# Nanobody swaps against a formylmethanofuran dehydrogenase subunit E domain protein

A loop histidine, met by a tyrosine and a tryptophan from the nanobody's framework, was the most distinctive residue of this site. It belonged to the target, a formylmethanofuran dehydrogenase subunit E domain-containing protein from Armatimonadota. All structures and binding effects described here were computed, not measured.

Target sequence: MEEKALDWESIRGFHGHLGPWLVIGMKIGWAALEELKARPHFGIEVTAWCPDAPPPSCMVDGLQWSTGATYGKRNIVLKPSDAFRVQVRNKDTGETIVATLHPQTPANVKQWFDTLGDEASSQKVWNTPNDELFTLAPSVP

Starting nanobody: EVQLVESGGGLVQAGGSLRLSCVASGIDVGIHALAWYRQPPGNERDWVATITALRTSYADSVKGRFTVSRDNAKNTLYLQMNSLEPEDTATYYCWDDETMIWGQGTLVTVSS

Backbone model:
Amino acid sequence: MEEKALDWESIRGFHGHLGPWLVIGMKIGWAALEELKARPHFGIEVTAWCPDAPPPSCMVDGLQWSTGATYGKRNIVLKPSDAFRVQVRNKDTGETIVATLHPQTPANVKQWFDTLGDEASSQKVWNTPNDELFTLAPSVP
Amino acid sequence: EVQLVESGGGLVQAGGSLRLSCVASGIDVGIHALAWYRQPPGNERDWVATITALRTSYADSVKGRFTVSRDNAKNTLYLQMNSLEPEDTATYYCWDDETMIWGQGTLVTVSS
Repeated sequence: MEEKALDWESIRGFHGHLGPWLVIGMKIGWAALEELKARPHFGIEVTAWCPDAPPPSCMVDGLQWSTGATYGKRNIVLKPSDAFRVQVRNKDTGETIVATLHPQTPANVKQWFDTLGDEASSQKVWNTPNDELFTLAPSVP
Repeated sequence: EVQLVESGGGLVQAGGSLRLSCVASGIDVGIHALAWYRQPPGNERDWVATITALRTSYADSVKGRFTVSRDNAKNTLYLQMNSLEPEDTATYYCWDDETMIWGQGTLVTVSS
């Protein structure tokens, strides 16, 4: 992970606070854009499967921040689920990528939140390598 | 019916090697994202390694010592474990991301 600081103040301004689920969504969205070589904002469609209540649903705000897909542009949708899975499609190429949280990631995130609080758990998630949090793979036909 | 069946666990001396197998049915090992996890005695299940169509990846604690691979003809996932340490003692599980199915686990004990 590079020593590059995020603009945490702008992120806090968008979401209203920091949170580890927000950061999970940010990391997934940036990893998906990079893998797909996709244009942010308009060149992607995002589907998120997660519980449709906070805290886990805050992942959607993180996805919006990182990918630029937004509710108003109708290129991000939340589908309620006990699973934690995000599909991103590159509209220019038709390629898709799927991020799936490791089975223990939600419990680890809850433990970090409970022991560290909002700010420090967000930093913990940010500093955790992506491969330790989720798998990124092409969609299975 | 999707099933994952691990085998190859056992007792091994520190510094030794062991290869675990995960035979899959009901899925195509060649295209699914598959992973190995391990649960040390009295501890939670930890991620070990993942193989996808794009790449393989490893937890820091096993990099350079463990290798995940697959044999599509046998629909089998492997974990080659070299330079084993007592801290590698755990039950090892195979996991399929797409179906969210666990195998039954295979016990690896590394003695000093």

Numbering ran sequentially along each chain, without an antibody scheme. That histidine was the target's H102. Nearby, the nanobody's CDR1 lay against the target's V140, CDR2 against E35, D131, A137 and P138, and CDR3 against A83, R85, T100, T135 and V140.

Each variant was built on and compared with the incumbent, the best design so far. Swapped residues always belonged to the nanobody, and the residues they touched to the target.

## A53I

A53, in CDR2, rested against the target's P138 and was swapped for isoleucine. The variant came out far behind in the prediction. It could not be placed reliably on the target, so its contacts were unknown. A side chain that branches close to the backbone may have fitted poorly beside the proline ring.

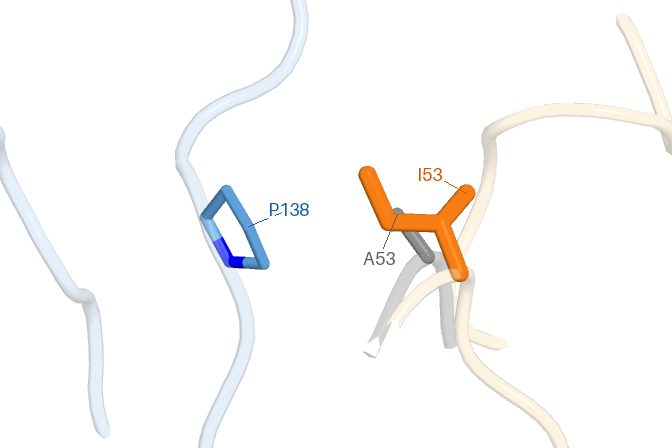
A53I beside P138, with the old side chain in gray, the new one in orange and target residues in blue. Dashes in these pictures mark polar contacts in a single prediction; the text follows the consensus of the predictions, so the two can differ.

## L54R

The neighboring L54 packed against E35, A137 and P138. With arginine there, predicted affinity was higher. R54 kept the P138 contact and formed salt bridges with the target's E35 and E95, so pairing a positive charge with this acidic patch plausibly helped. L54R was carried forward.

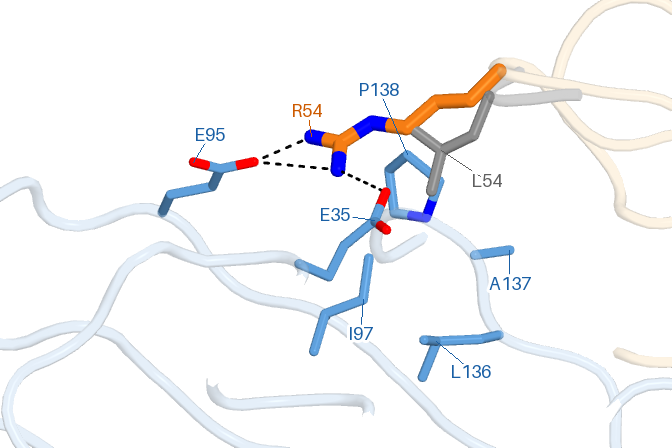
L54R with the target's E35, E95, I97, L136, A137 and P138.

## S57N

S57, also in CDR2, touched the target's D131. Asparagine in its place was expected to reduce affinity sharply. No dependable binding mode emerged, and the larger amide may have needed more room than serine.

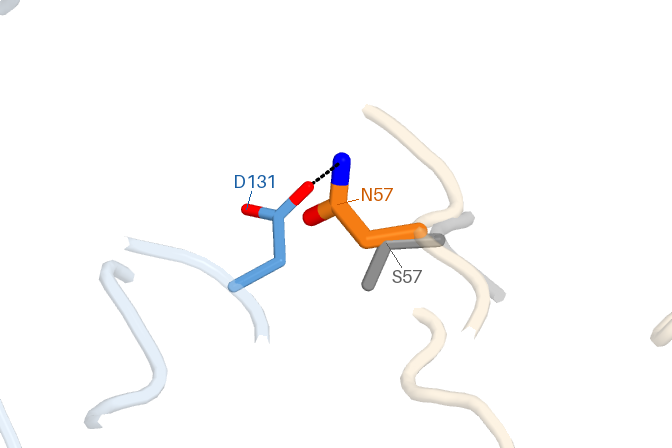
S57N next to the target's D131.

## I31L

In CDR1, I31 leaned on the target's V140 and was swapped for leucine. This variant scored far below the incumbent. Its position on the target was uncertain, leaving no contacts to explain why so modest a change cost so much.

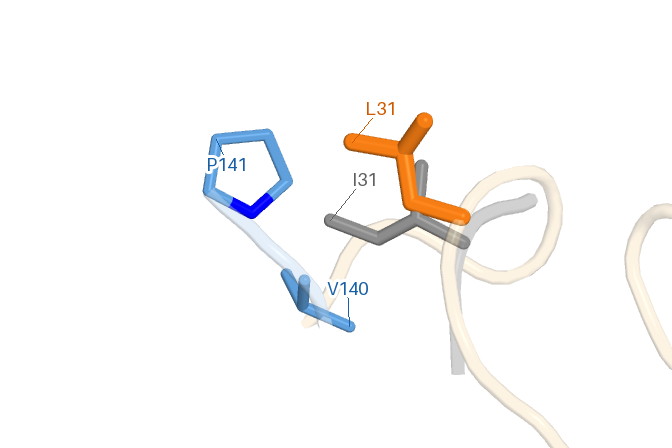
I31L near the target's V140 and P141.

## A53R

A53, with its contact to P138, was next replaced by arginine. The swap was expected to enhance affinity. R53 still packed against P138 and added hydrogen bonds to the backbone of P138 and S139. Arginine is slender near its base and ends in hydrogen-bond donors, which probably let it pass the proline and reach exposed carbonyl oxygens. The incumbent now carried A53R/L54R.

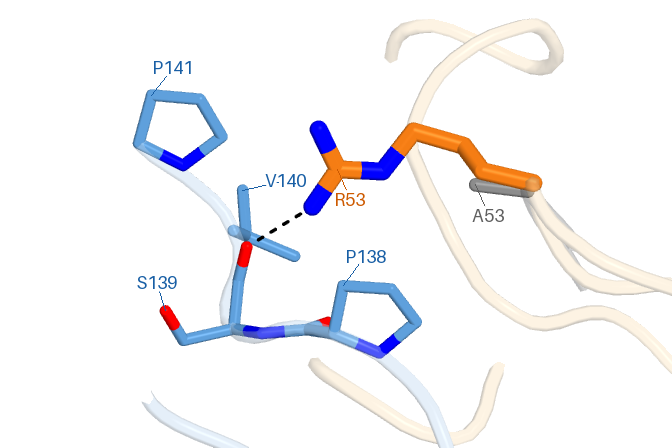
A53R with the target's P138, S139, V140 and P141.

## R53N/E98D

R53, which bonded to the target backbone at P138 and S139, became asparagine. E98 in CDR3 became aspartate; in the incumbent it touched V140 and held R85 through a salt bridge and a backbone hydrogen bond. Predicted affinity was much lower, and the model settled on no trustworthy arrangement. Both side chains were shorter and may have missed their partners, but their effects could not be separated.

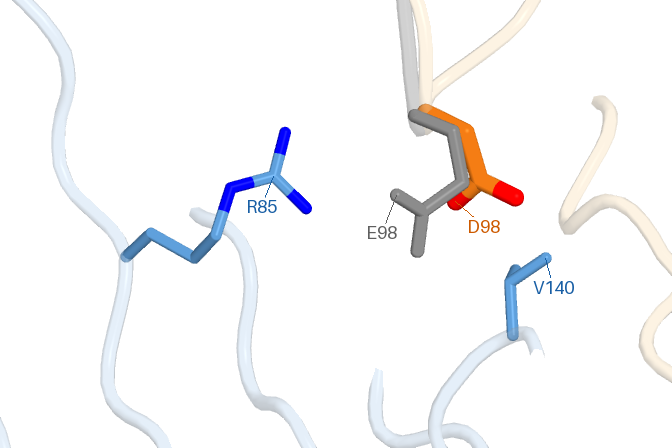
E98D with the target's R85 and V140, the variant laid onto the earlier design's pose.

## R53W/S57R

Tryptophan replaced R53 along P138 and S139, while arginine replaced S57 against D131. The pair fell far behind in the prediction, without a credible docked structure. Although arginine could in principle pair with D131, either bulky newcomer might have crowded the CDR2 interface.

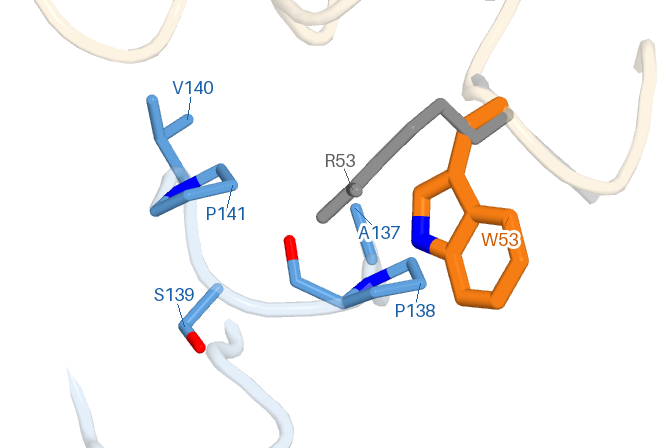
R53W with the target's A137 through P141, the variant laid onto the earlier design's pose.

## H32K

H32, the other CDR1 residue touching V140, was swapped for lysine. Computed affinity dropped steeply, and the placement of the nanobody was unreliable. A flexible, charged chain may have been a poorer partner for valine than a flat ring.

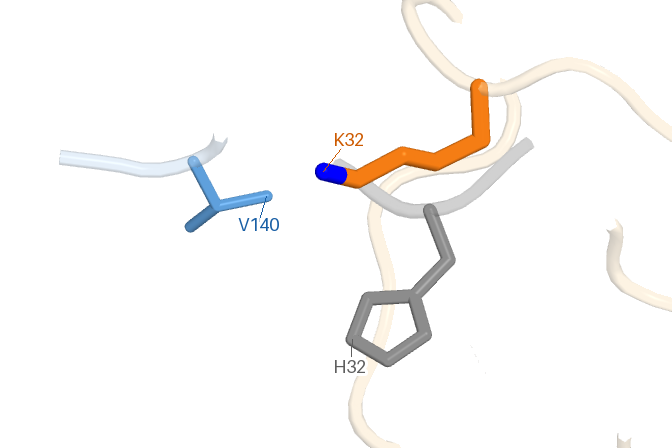
H32K beside the target's V140.

## R53L/D97R

Leucine replaced R53 at P138 and S139, and arginine replaced D97 in CDR3. D97 had packed against T100 and T135, hydrogen-bonded to T135 and made a backbone hydrogen bond to R85. The variant scored well below the incumbent and yielded no convincing complex. Leucine's side chain could not donate hydrogen bonds, and the new arginine brought bulk and positive charge near R85; either could have been responsible.

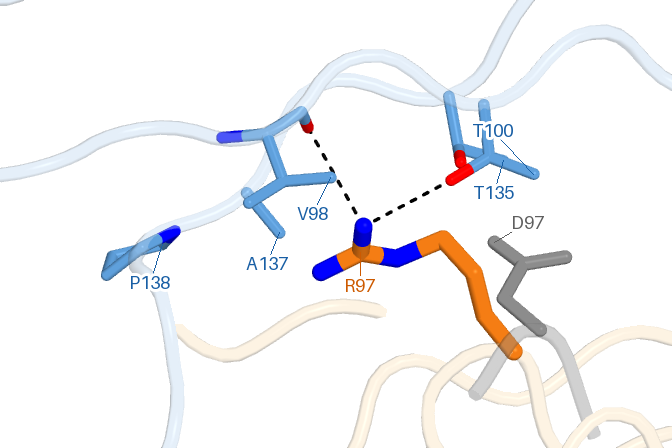
D97R with the target's V98, T100, T135, A137 and P138.

## R54L/D97V

R54, salt-bridged to E35 and E95, went back to leucine, while D97, lying against T100 and T135, became valine. Together they came out ahead in the prediction.

L54 packed against E35 and P138. V97 lost the hydrogen bond to T135 but kept the packing on both threonines and the backbone bond to R85. Valine may have suited the threonine methyl groups while avoiding the cost of partly burying a charge, though neither swap was tested alone on this incumbent. The salt bridges at position 54 were evidently dispensable in this combination. The new incumbent differed from the start by A53R/D97V.

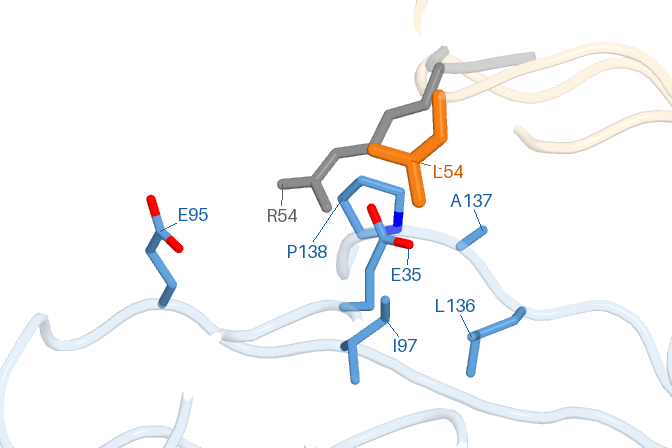
R54L with the target's E35, E95, I97, L136, A137 and P138.

## V97D/E98D

Aspartate replaced both V97, which lay against T100 and T135, and E98, which engaged R85 and V140. Predicted affinity was far lower. D97 kept valine's contacts and added a hydrogen bond to T100, and the nanobody's L54 picked up A137. D98 retained the salt bridge and the V140 contact but lost the backbone bond to R85. That loss or the restored charge at 97 could have outweighed the gains.

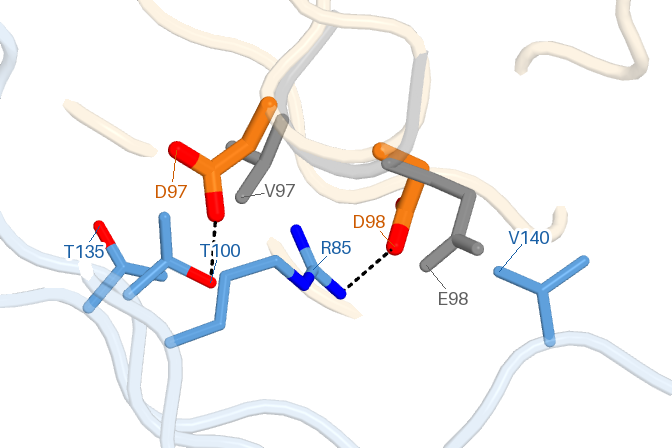
V97D/E98D with the target's R85, T100, T135 and V140.

## T52V/R53Q

T52 in CDR2, which touched A137, became valine. R53, now packed on P138 and bonded to the S139 backbone, became glutamine. The variant finished far behind in the prediction. V52 and Q53 preserved the packing, but the S139 bond disappeared and the nanobody's L54 lost touch with E35 and P138. The loop seemed to have loosened, through either swap or both.

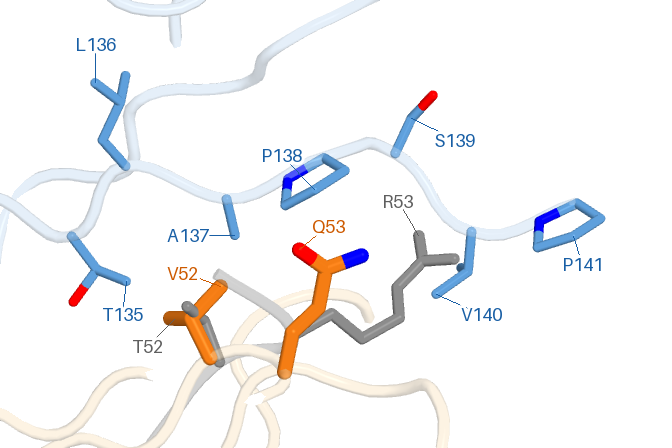
T52V/R53Q along the target's T135 through P141.

## R53M

Methionine alone replaced R53 at P138 and S139. This was expected to reduce affinity greatly. M53 still packed against P138, but the S139 bond was gone, as was the contact between the nanobody's H32 and V140. Because methionine is also long and unbranched, the result suggested that arginine's polar tip mattered, and that length without it was no help.

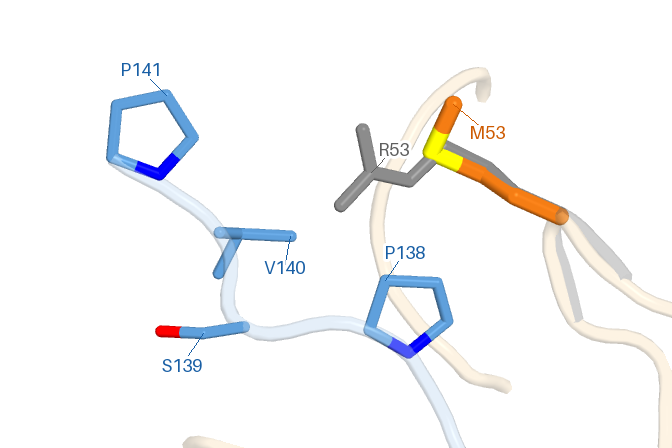
R53M with the target's P138, S139, V140 and P141.

## V97Y

V97, against T100 and T135 and backbone-bonded to R85, was swapped for tyrosine. The variant scored below the incumbent. Y97 kept those contacts and also reached H102, packing against it and forming a hydrogen bond. The added contacts did not explain the decline, although fitting a large ring there may have carried a cost.

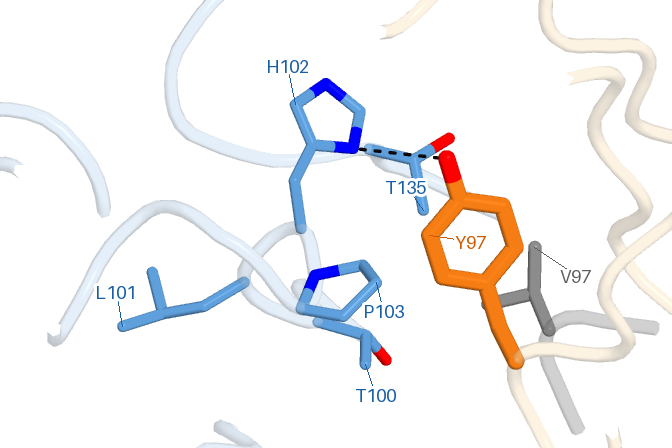
V97Y with the target's T100, L101, H102, P103 and T135.

## I31L

Leucine again replaced I31 against V140, this time in the A53R/D97V background. Predicted affinity was essentially unchanged, and the incumbent stayed. L31 only grazed V140 and P141, suggesting that close packing here was not essential. The contrast with the earlier I31L variant indicated that the swap's predicted effect depended on the rest of the design.

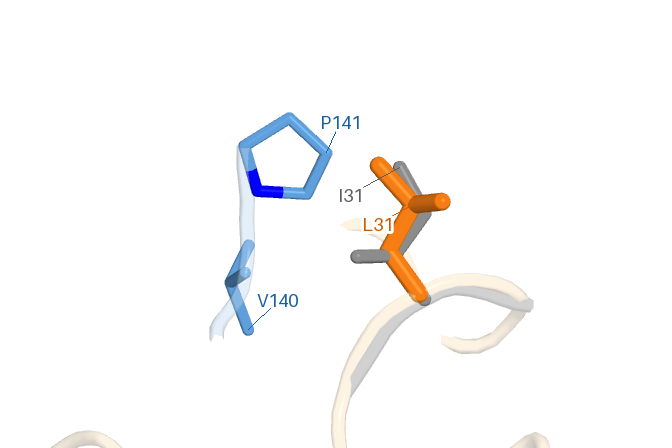
I31L beside the target's V140 and P141.

## V97Q

Glutamine took the place of V97 against T100 and T135. It scored about level with the incumbent and was not kept. Q97 preserved valine's contacts and added a hydrogen bond to T100.

Elsewhere, the nanobody's R45 reached P103, and its W47 and D60 gained backbone hydrogen bonds to Q104 and E132, respectively. Meanwhile its R53 lost S139, L54 lost E35 and W95 lost P103. These changes may have offset one another, and position 97 evidently tolerated a neutral polar side chain.

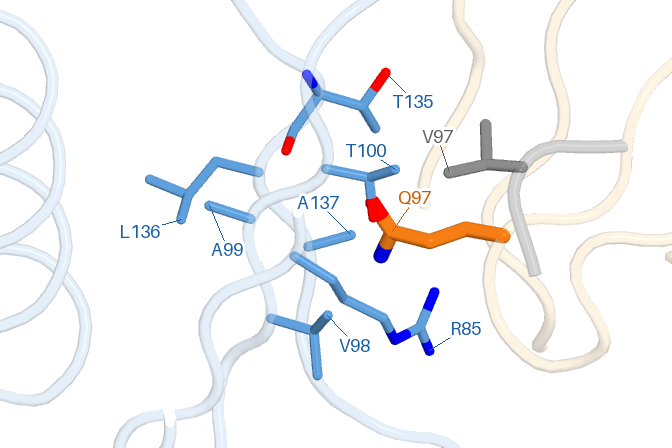
V97Q with the target's R85, V98, A99, T100, T135, L136 and A137.

## S57D

S57, in contact with D131, was swapped for aspartate. The prediction put this variant far behind, with no reliable geometry for the complex. Repulsion from D131 was possible, but neutral asparagine had also fared badly, making limited space or loss of the serine hydroxyl a more general explanation.

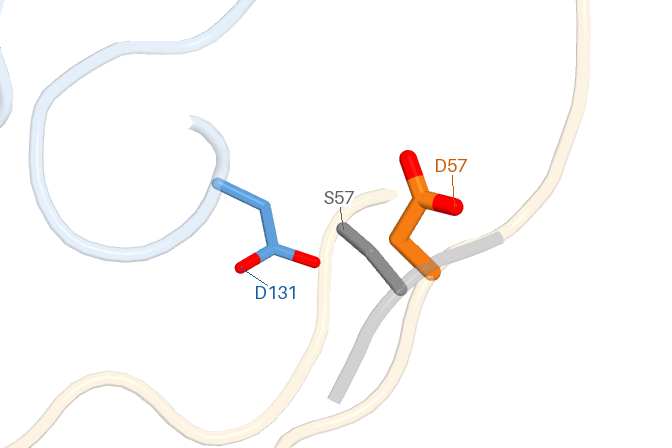
S57D next to the target's D131.

## The final design and what the target favored

The best design overall carried A53R/D97V. It came out far ahead of the starting nanobody in the prediction, with a confidently modelled interface.

Final nanobody: EVQLVESGGGLVQAGGSLRLSCVASGIDVGIHALAWYRQPPGNERDWVATITRLRTSYADSVKGRFTVSRDNAKNTLYLQMNSLEPEDTATYYCWDVETMIWGQGTLVTVSS

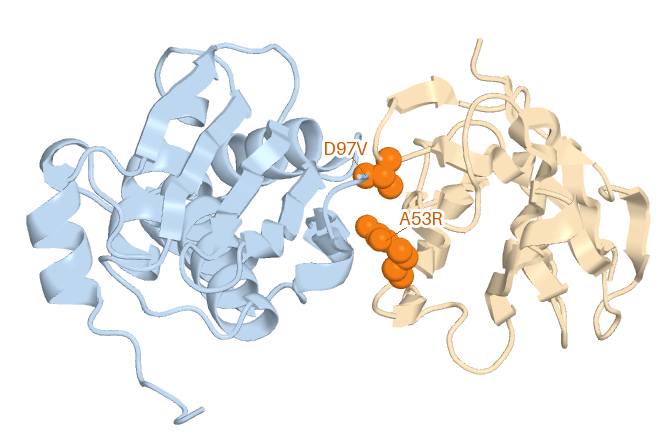
The final complex, with the target in pale blue, the nanobody in pale orange and the side chains differing from the start as orange spheres.

The predictions favored arginine at nanobody position 53, packing against the target's P138 and hydrogen-bonding to the S139 backbone. At 97 they favored a modest, uncharged side chain against T100 and T135, with valine and glutamine about equal. Position 54 could use arginine toward the acidic patch, but the best combination had leucine. Serine at 57 and histidine at 32 were best left alone, and glutamate at 98, paired with R85, remained the safer choice, although it was never swapped singly.

The nanobody's Y37, W47, W95 and W102 supplied aromatic packing around the target's H102 and P103, and its R55 paired with E35. None was varied, nor was its D60, which sat near the like-charged E132. The predictions argued against isoleucine or methionine at 53, tyrosine at 97, lysine at 32 and anything tried that was larger than serine at 57.